# Substitutions in a nanobody against a VapC family toxin

The nanobody in this study covers a mixed surface of helices and loops on a bacterial VapC family toxin from a type II toxin-antitoxin system. An early helix and the charged loop after it form the middle of the site, flanked by another loop and neighbouring helices that expose hydrophobic side chains.

Target sequence: MRLLLDTHVYLWVRADSDRLPLRFREAIADPRNMKFISSLSTAEIAVKRAVGKLDFDGPMHRPLVELGFDELSFSHEHARVLDSLPLKHRDPFDRMLIAQAIAEGLTLVTVDAKFSQYDVSLLPSV

Starting binder sequence: QLQLVESGGGLVQAGGSLRLSCTASGRINNMGWFRQGPGKEREFVALIFRLLKVTYYADSVKGRFTISRDNAKNTLYLQMNSLKSEDTAVYYCAALRVTEEDLGLTGYWGKGTRVTVSS

In silico complex, binder last:
């Protein structure tokens, strides 16, 4: 599988959180899977830090690159897919991640039920 | 409130070894070591992911330092071998926990333990 983390799952992986579902942890640990972290999640974290939602000044994404995650940039092609994406909810970072996953043929790793409203591949959490 | 207490710092000759400890007051999965040398910014040294079962090291310490933990004692270790004068710093234990807020994280820092490497 070619996996793309949403920002919540990214933070759970980075913090080694018990909130990370076992199925997601197993999929991330499987060397047969390609694993991606988006620059959109980096941007969302930067926005949240600016408004005081994140209280940590250590490295965020680099430890995950060392765990075998590949970095994925948001491109003009991804933006074109976003332009045609149905408006099912209002979160712009979520909608950009969904567009990126569709354009790149990726499976989103998320527990947010709102993502199921889109025609995008999702990893089952159970 | 999670508390982190470091110990094991001291004076050591170049080429020597030292073992640092950090005891956490509660259960925490992601822990690591940072250091701050004289007149420098705090820098990353090593991280351990308990549930993911992986470790990660700064390039400057790879092959010389080993991070480990004793889960029963809530204690993190840093075994430092082949010490160099540039390893002279205050070493800080750090931990990271997800909060109840949307995309919320909290970092915790110990008070630090001093390591001095003499030539």
């Amino acid at each position: 599988m070619r996996l793309l983390l949403d920002t919540h799952v990214y933070l759970w992986v980075r913090a080694d959180s018990d909130r990370l579902p076992l199925r997601f942890r197993e999929a991330i640990a499987d060397p047969r899977n390609m694993k991606f972290i988006s620059s959109l999640s980096t941007a969302e974290i930067a926005v949240k830090r600016a408004v005081g939602k994140l209280d940590f000044d250590g490295p965020m994404h680099r430890p995950l690159v060392e765990l075998g995650f590949d970095e994925l940039s948001f491109s003009h092609e991804h933006a074109r897919v976003l332009d045609s994406l149905p408006l099912k909810h209002r979160d712009p970072f979520d909608r950009m991640l969904i567009a990126q996953a569709i354009a790149e043929g990726l499976t989103l790793v998320t527990v947010d039920a709102k993502f199921s409203q889109y025609d995008v591949s999702l990893l089952p959490s159970v | 409130q999670l508390q982190l207490v470091e110990s094991g710092g001291g004076l050591v000759q170049a080429g020597g070894s030292l073992r640092l400890s950090c005891t956490a007051s509660g259960r925490i999965n992601n822990m690591g070591w940072f250091r701050q040398g004289p007149g420098k910014e705090r820098e990353f040294v090593a991280l351990i992911f308990r549930l993911l079962k992986v470790t990660y090291y700064a390039d400057s310490v790879k092959g010389r330092f080993t991070i480990s933990r004793d889960n029963a004692k809530n204690t993190l270790y840093l075994q430092m071998n082949s010490l160099k004068s540039e390893d002279t710093a205050v070493y800080y234990c750090a931990a990271l926990r997800v909060t109840e807020e949307d995309l919320g994280l909290t970092g915790y820092w110990g008070k630090g333990t001093r390591v001095t490497v003499s030539s």

All structures and outcomes here are computed rather than measured, so real binding may differ. Numbering is sequential along each chain, not by an antibody scheme. Each mutant is made from and compared with the reference, the best design so far.

## L to Y at position 105

What happens when this binder leucine becomes a larger, aromatic residue?

Result: Predicted binding is reduced, and the starting design remains the reference. Tyrosine still touches target L11 and L54 but loses M60, and its backbone hydrogen bond moves from target D55 to K53. Nearby binder residues also change partners, suggesting that the ring fits only by displacing the loop.

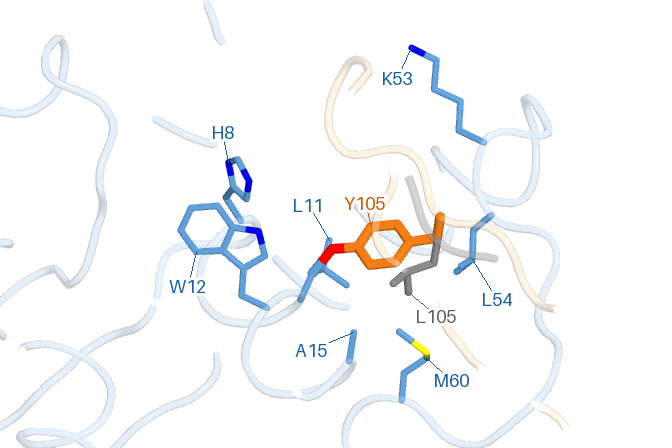
L to Y at position 105, with the old side chain gray, the new one orange and target residues, including L11, K53, L54 and M60, blue. In every panel, a dashed line is a polar contact in that particular model; the text follows the consensus of the predictions, so the two can differ.

## Y to F at position 56

Does the hydroxyl of binder Y56 matter?

Result: Its removal is predicted to be neutral, so the reference stands. Either ring rests against target P63 and E66, which suggests that the aromatic surface does the work.

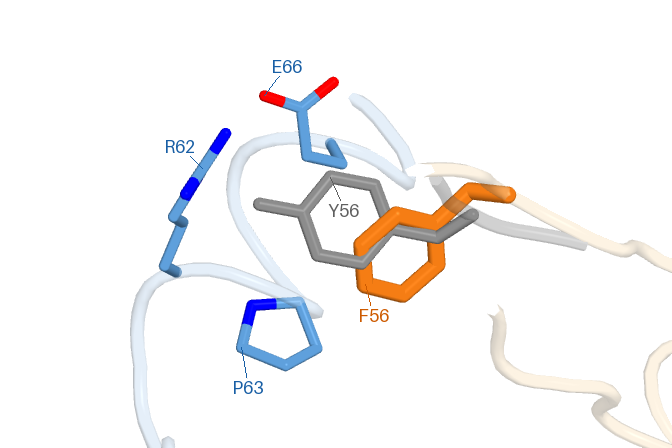
Y to F at position 56, beside target R62, P63 and E66.

## R to K at position 50, L to T at position 51 and L to F at position 52

How do these adjacent substitutions fare together?

Result: They are expected to enhance affinity, and all three enter the reference. Binder K50 keeps the backbone hydrogen bond to target D16. So does binder T51, which gives up contact with target D18 but adds a side-chain hydrogen bond to D16.

Binder F52 loses leucine's backbone bond to D16, yet reaches beyond target R25 to V13, L20, I28 and L67. Covering this largely hydrophobic patch is a plausible gain, though no single substitution can take the credit.

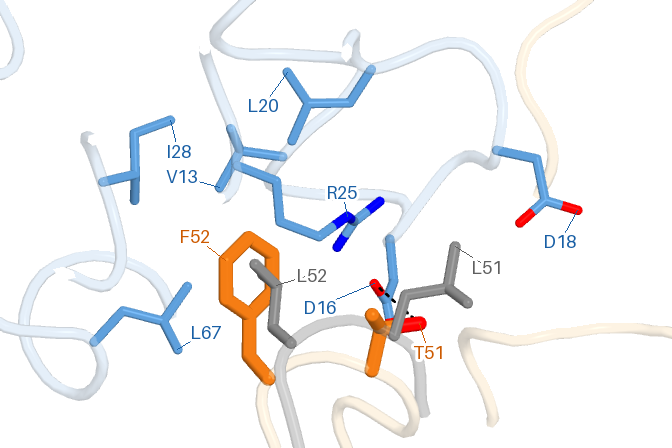
L to F at position 52 and L to T at position 51, with target V13, D16, L20, R25, I28 and L67.

## L to W at position 103

What does a much bulkier side chain do here?

Result: Predicted binding is unchanged, and leucine stays. Tryptophan meets the same target residues, T7, H8, L11, E44 and K48, so its extra bulk finds no new partner.

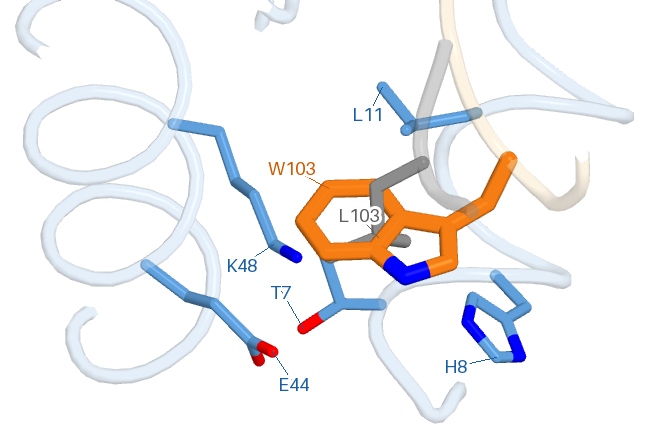
L to W at position 103, among target T7, H8, L11, E44 and K48.

## T to V at position 51, F to L at position 52 and L to E at position 96

What follows when two aliphatic replacements accompany a new negative charge?

Result: The mutant is predicted to be strongly deleterious and is dropped. Valine lacks threonine's side-chain hydrogen bond to target D16. Binder L52 regains a backbone bond to D16 but no longer reaches target L20, R25 or I28. Binder E96 forms a salt bridge with target R14, while binder N30 loses a hydrogen bond to that arginine. Any of these changes may contribute.

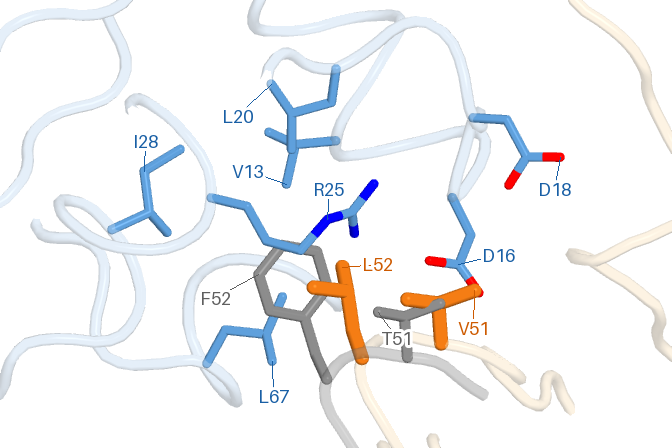
F to L at position 52 and T to V at position 51, with target V13, D16, L20, R25, I28 and L67.

## L to R at position 103

How does this position respond to a positive charge?

Result: The substitution is predicted to be neutral and is not kept. Arginine touches and hydrogen-bonds to target H8, giving up leucine's contacts with T7, L11, E44 and K48. Since tryptophan is also tolerated, the position seems undemanding.

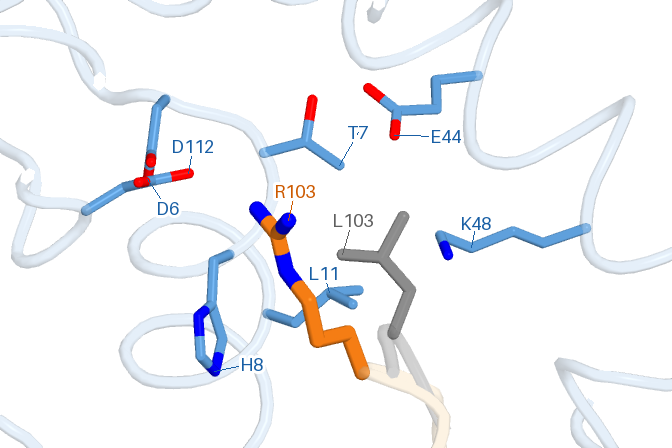
L to R at position 103, near target T7, H8, L11, E44 and K48.

## N to Y at position 30

What is the effect of exchanging a small amide for an aromatic ring?

Result: Affinity is expected to fall, so asparagine stays. Binder N30 hydrogen-bonds to both the side chain and backbone of target R14. Tyrosine merely lies against R14 and makes a backbone bond to A15, while binder N29 loses its bond to target D18. The compact amide probably suits this polar network better.

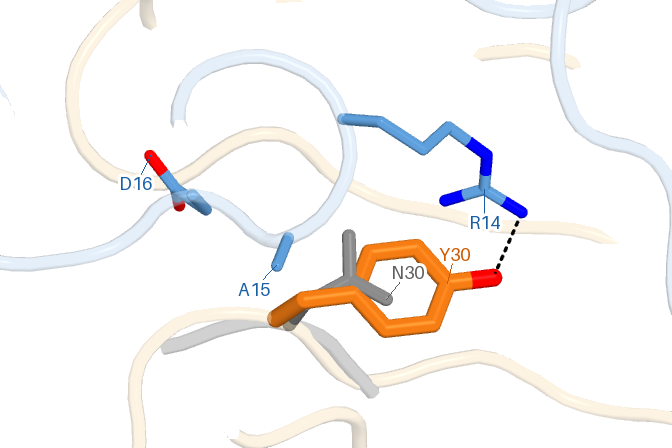
N to Y at position 30, beside target R14, A15 and D16.

## L to E at position 96

How does this glutamate perform on its own?

Result: It is predicted to be deleterious, and the reference is retained. Glutamate keeps leucine's contacts with target A15 and F56 and forms a salt bridge with R14, while binder N30 loses a hydrogen bond to R14. The ion pair may not repay the cost of removing water from a carboxylate beside nonpolar groups. The earlier triple mutant fares worse still, suggesting that its changes at positions 51 and 52 together add harm.

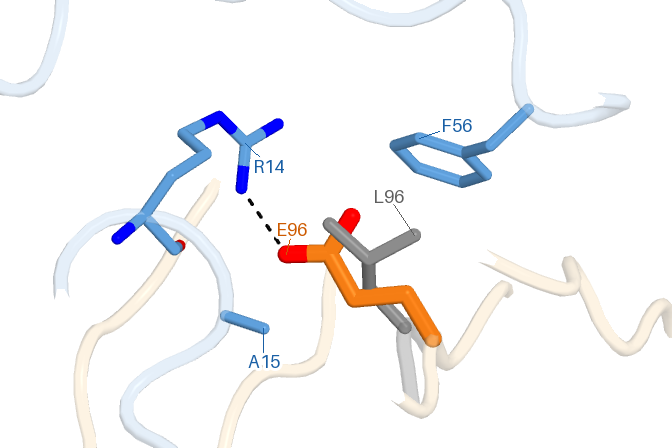
L to E at position 96, with target R14, A15 and F56.

## D to S at position 102

Does the charge of binder D102 matter?

Result: No change in affinity is expected, and aspartate remains. Serine hydrogen-bonds to target H8 just as aspartate does, so a small neutral polar group appears sufficient.

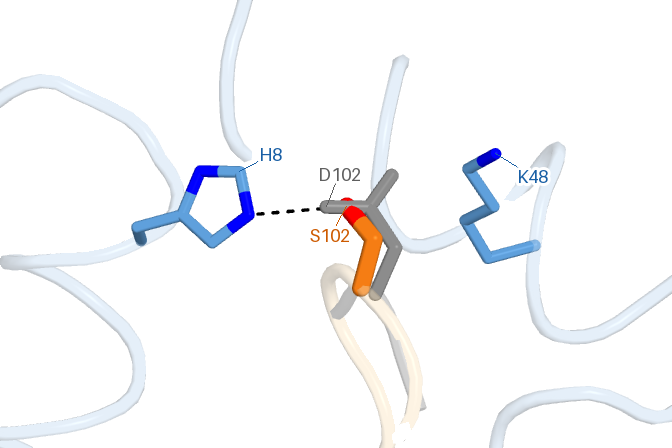
D to S at position 102, near target H8 and K48.

## L to Y at position 96

What does an aromatic ring with a hydroxyl do at this position?

Result: Predicted binding is improved, and this mutant becomes the reference. Tyrosine keeps contact with target F56, gives up R14 and A15, and adds a hydrogen bond to the backbone of D57. Binder F34, L105 and G107 gain contacts with the same target loop. Unlike glutamate, tyrosine offers a polar tip on an uncharged, largely hydrophobic body, which may explain the difference. Binder N30 loses its bond to the R14 side chain here too, so that loss alone is unlikely to explain glutamate's outcome.

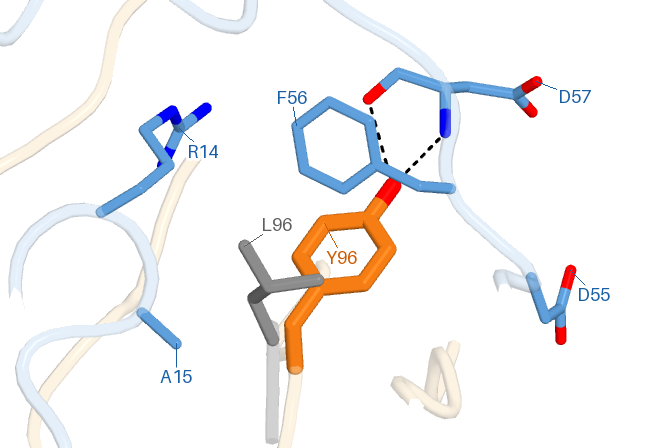
L to Y at position 96, with target R14, A15, D55, F56 and D57.

## L to W at position 47

What happens when this framework leucine is enlarged?

Result: The substitution is expected to reduce affinity and is discarded. Leucine sits against target P63, whereas tryptophan only grazes R14. Binder F34 also loses contact with target D57 and G58, suggesting that the indole disturbs the fit of the framework.

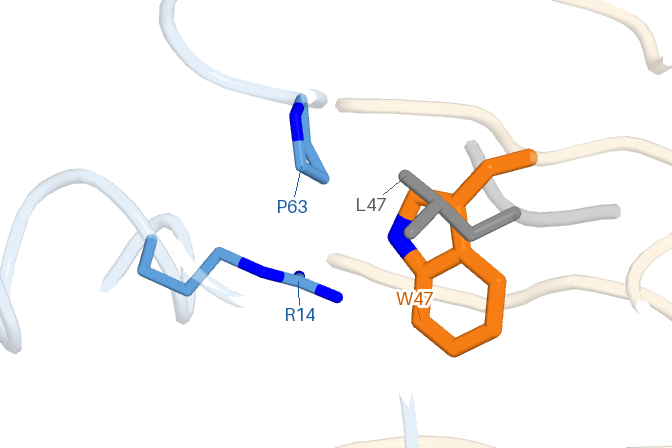
L to W at position 47, near target R14 and P63.

## F to S at position 49

How does a small polar side chain compare with the ring?

Result: Predicted binding is reduced, so phenylalanine stays. The ring spans target R14, D16, P63 and L67, linking two parts of the site. Serine offers only a hydrogen bond to D16, apparently too little to replace that buried surface.

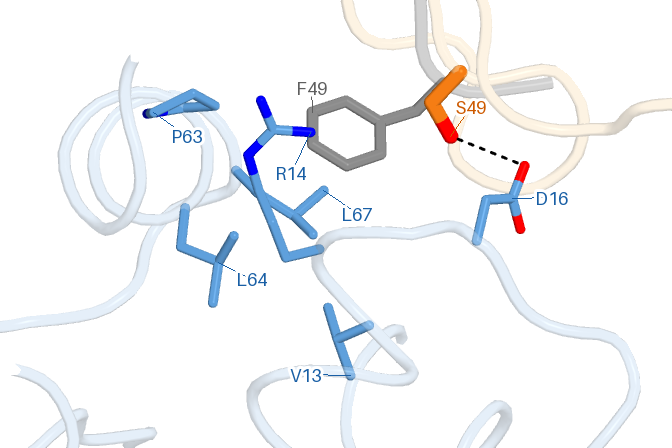
F to S at position 49, among target R14, D16, P63 and L67.

## T to I at position 51, Y to E at position 96 and G to R at position 104

What is the combined effect of these substitutions?

Result: A large loss of affinity is predicted, and none is carried forward. Isoleucine cannot make threonine's side-chain bond to target D16. Glutamate pairs with target R14 but lacks tyrosine's bond to the D57 backbone. Binder R104, like the glycine before it, hardly meets the target. The whole binder also shifts, making individual effects hard to separate.

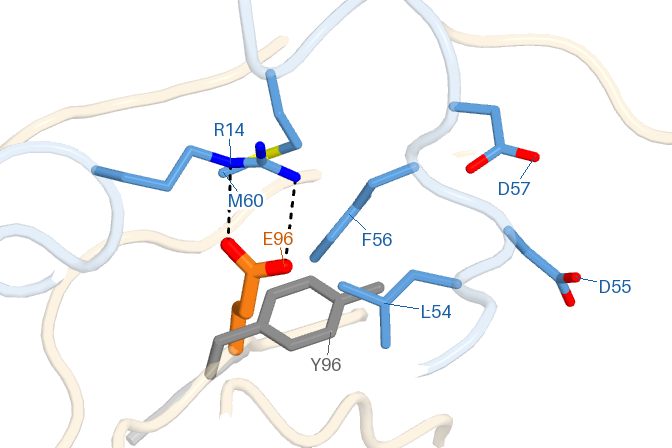
Y to E at position 96, with target R14, L54, F56 and D57.

## N to R at position 30, F to L at position 52 and G to T at position 107

What comes of changing all three binding loops at once?

Result: Predicted binding is greatly reduced, and the reference stands. In the reference, binder N30 bonds to the backbone of target R14, binder F52 covers the hydrophobic patch, and the binder backbone at G107 bonds to target D55. The mutant cannot be placed reliably on the target, so its contacts offer no explanation.

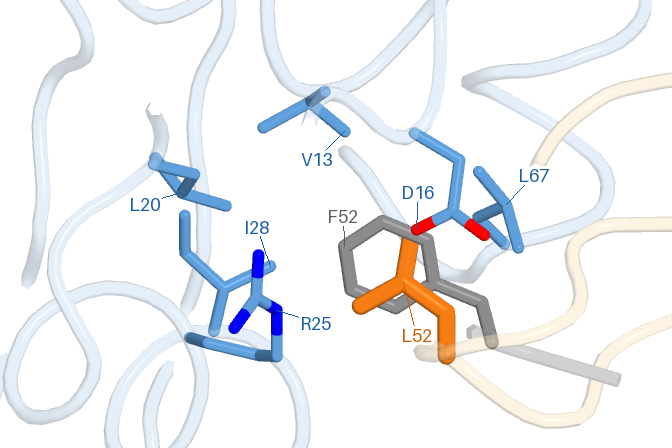
F to L at position 52, with target V13, L20, R25, I28 and L67.

## G to M at position 107

What happens when this glycine acquires a long, flexible side chain?

Result: The substitution is predicted to be beneficial and joins the reference. Glycine's backbone hydrogen bond to target D55 gives way to methionine's contacts with target F56 and D57. Binder N30 and Y96 both gain hydrogen bonds to the side chain of target R14, though N30 loses its bond to that residue's backbone. Added nonpolar burial and this rearranged network may both help.

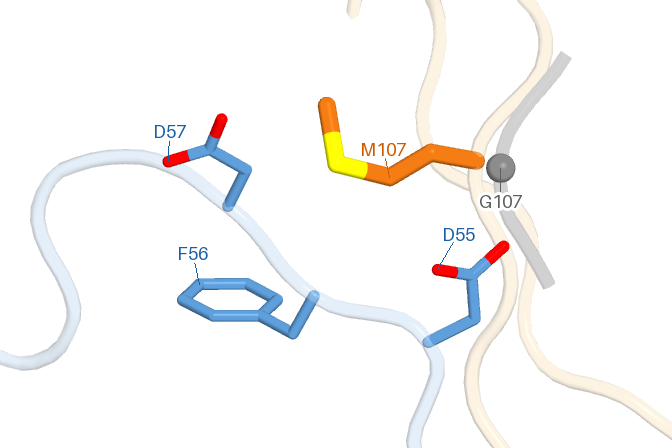
G to M at position 107, beside target D55, F56 and D57.

## N to E at position 30

How does a negative charge fare here, next to target R14?

Result: It is expected to reduce affinity, and asparagine is retained. The hydrogen bond to R14 becomes a salt bridge and contact with target A15 persists, while binder F52 loses touch with target I28. These contacts do not clearly explain the outcome, though partly burying a charge may be costly.

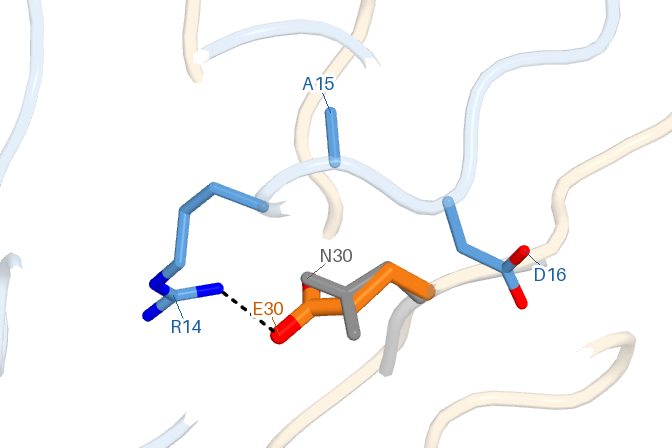
N to E at position 30, with target R14, A15 and D16.

## N to T at position 30, D to G at position 102 and L to Y at position 105

What do two smaller residues and one larger one do together?

Result: The combination is predicted to be deleterious and is set aside. Threonine bonds to the backbone of target A15 instead of to R14, and glycine's backbone bonds to target W12, replacing aspartate's link to H8. Tyrosine leaves target L54 and D55 for L11, R14 and A15. Binder E100 also loses its salt bridge with target R19. The new contacts apparently fail to offset the losses, but no single cause is isolated.

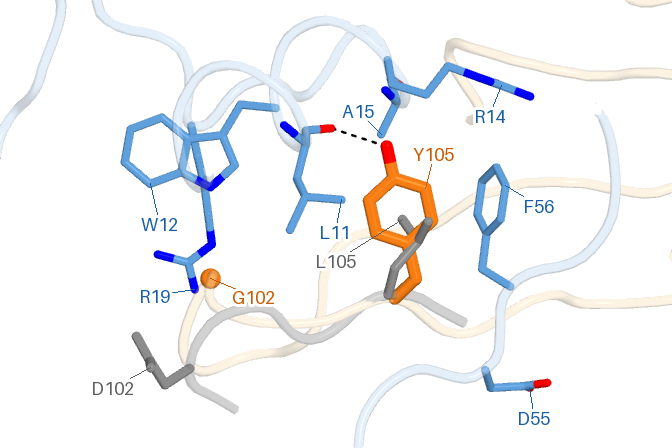
L to Y at position 105 and D to G at position 102, with target L11, W12, R14, A15, R19 and D55.

## Y to F at position 56

Does this hydroxyl matter in the current reference?

Result: Predicted binding is again unchanged, and tyrosine stays. Both rings lie against target P59, R62, P63 and E66, supporting the view that the hydroxyl is dispensable.

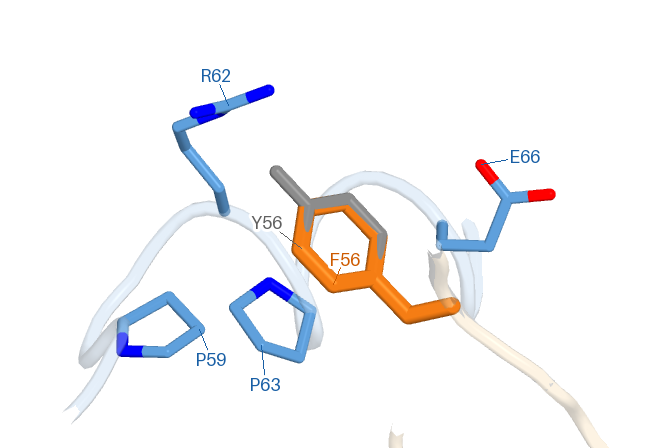
Y to F at position 56, beside target P59, R62, P63 and E66.

## The best design and what the target favors

The best design carries R to K at position 50, L to T at position 51, L to F at position 52, L to Y at position 96 and G to M at position 107. Its predicted binding is greatly improved over the start, and its interface is modelled with confidence.

Final binder sequence: QLQLVESGGGLVQAGGSLRLSCTASGRINNMGWFRQGPGKEREFVALIFKTFKVTYYADSVKGRFTISRDNAKNTLYLQMNSLKSEDTAVYYCAAYRVTEEDLGLTMYWGKGTRVTVSS

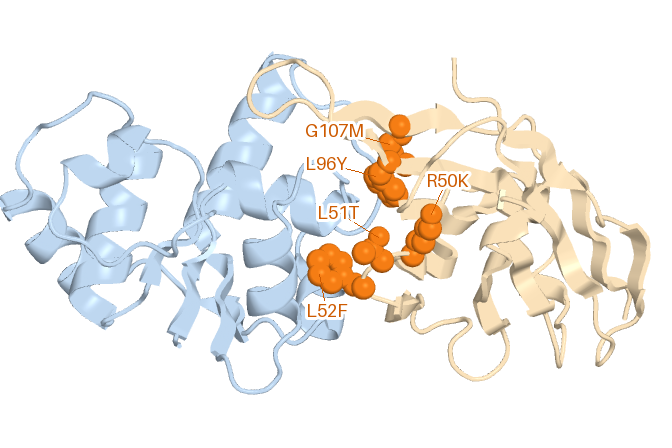
The final complex, with the target pale blue, the binder pale orange and the side chains that differ from the start as orange spheres.

The predictions favor hydrophobic contact supported by neutral hydrogen-bonding side chains. On one side, an aromatic ring at binder position 49 bridges target R14 and the helix bearing P63 and L67. Beside it, binder T51 bonds to target D16 and binder F52 covers target V13, L20, I28 and L67, although these two are supported only by combined substitutions. On the other side, tyrosine at binder position 96 and methionine at 107 engage target F56 and D57, while asparagine at binder position 30 bonds to target R14.

Binder positions 102 and 103 tolerate varied side chains, and position 56 accepts tyrosine or phenylalanine. The predictions disfavor large aromatics at binder positions 30, 47 and 105, and serine at 49. They also disfavor glutamate at 30 or 96, even though each forms a salt bridge with target R14.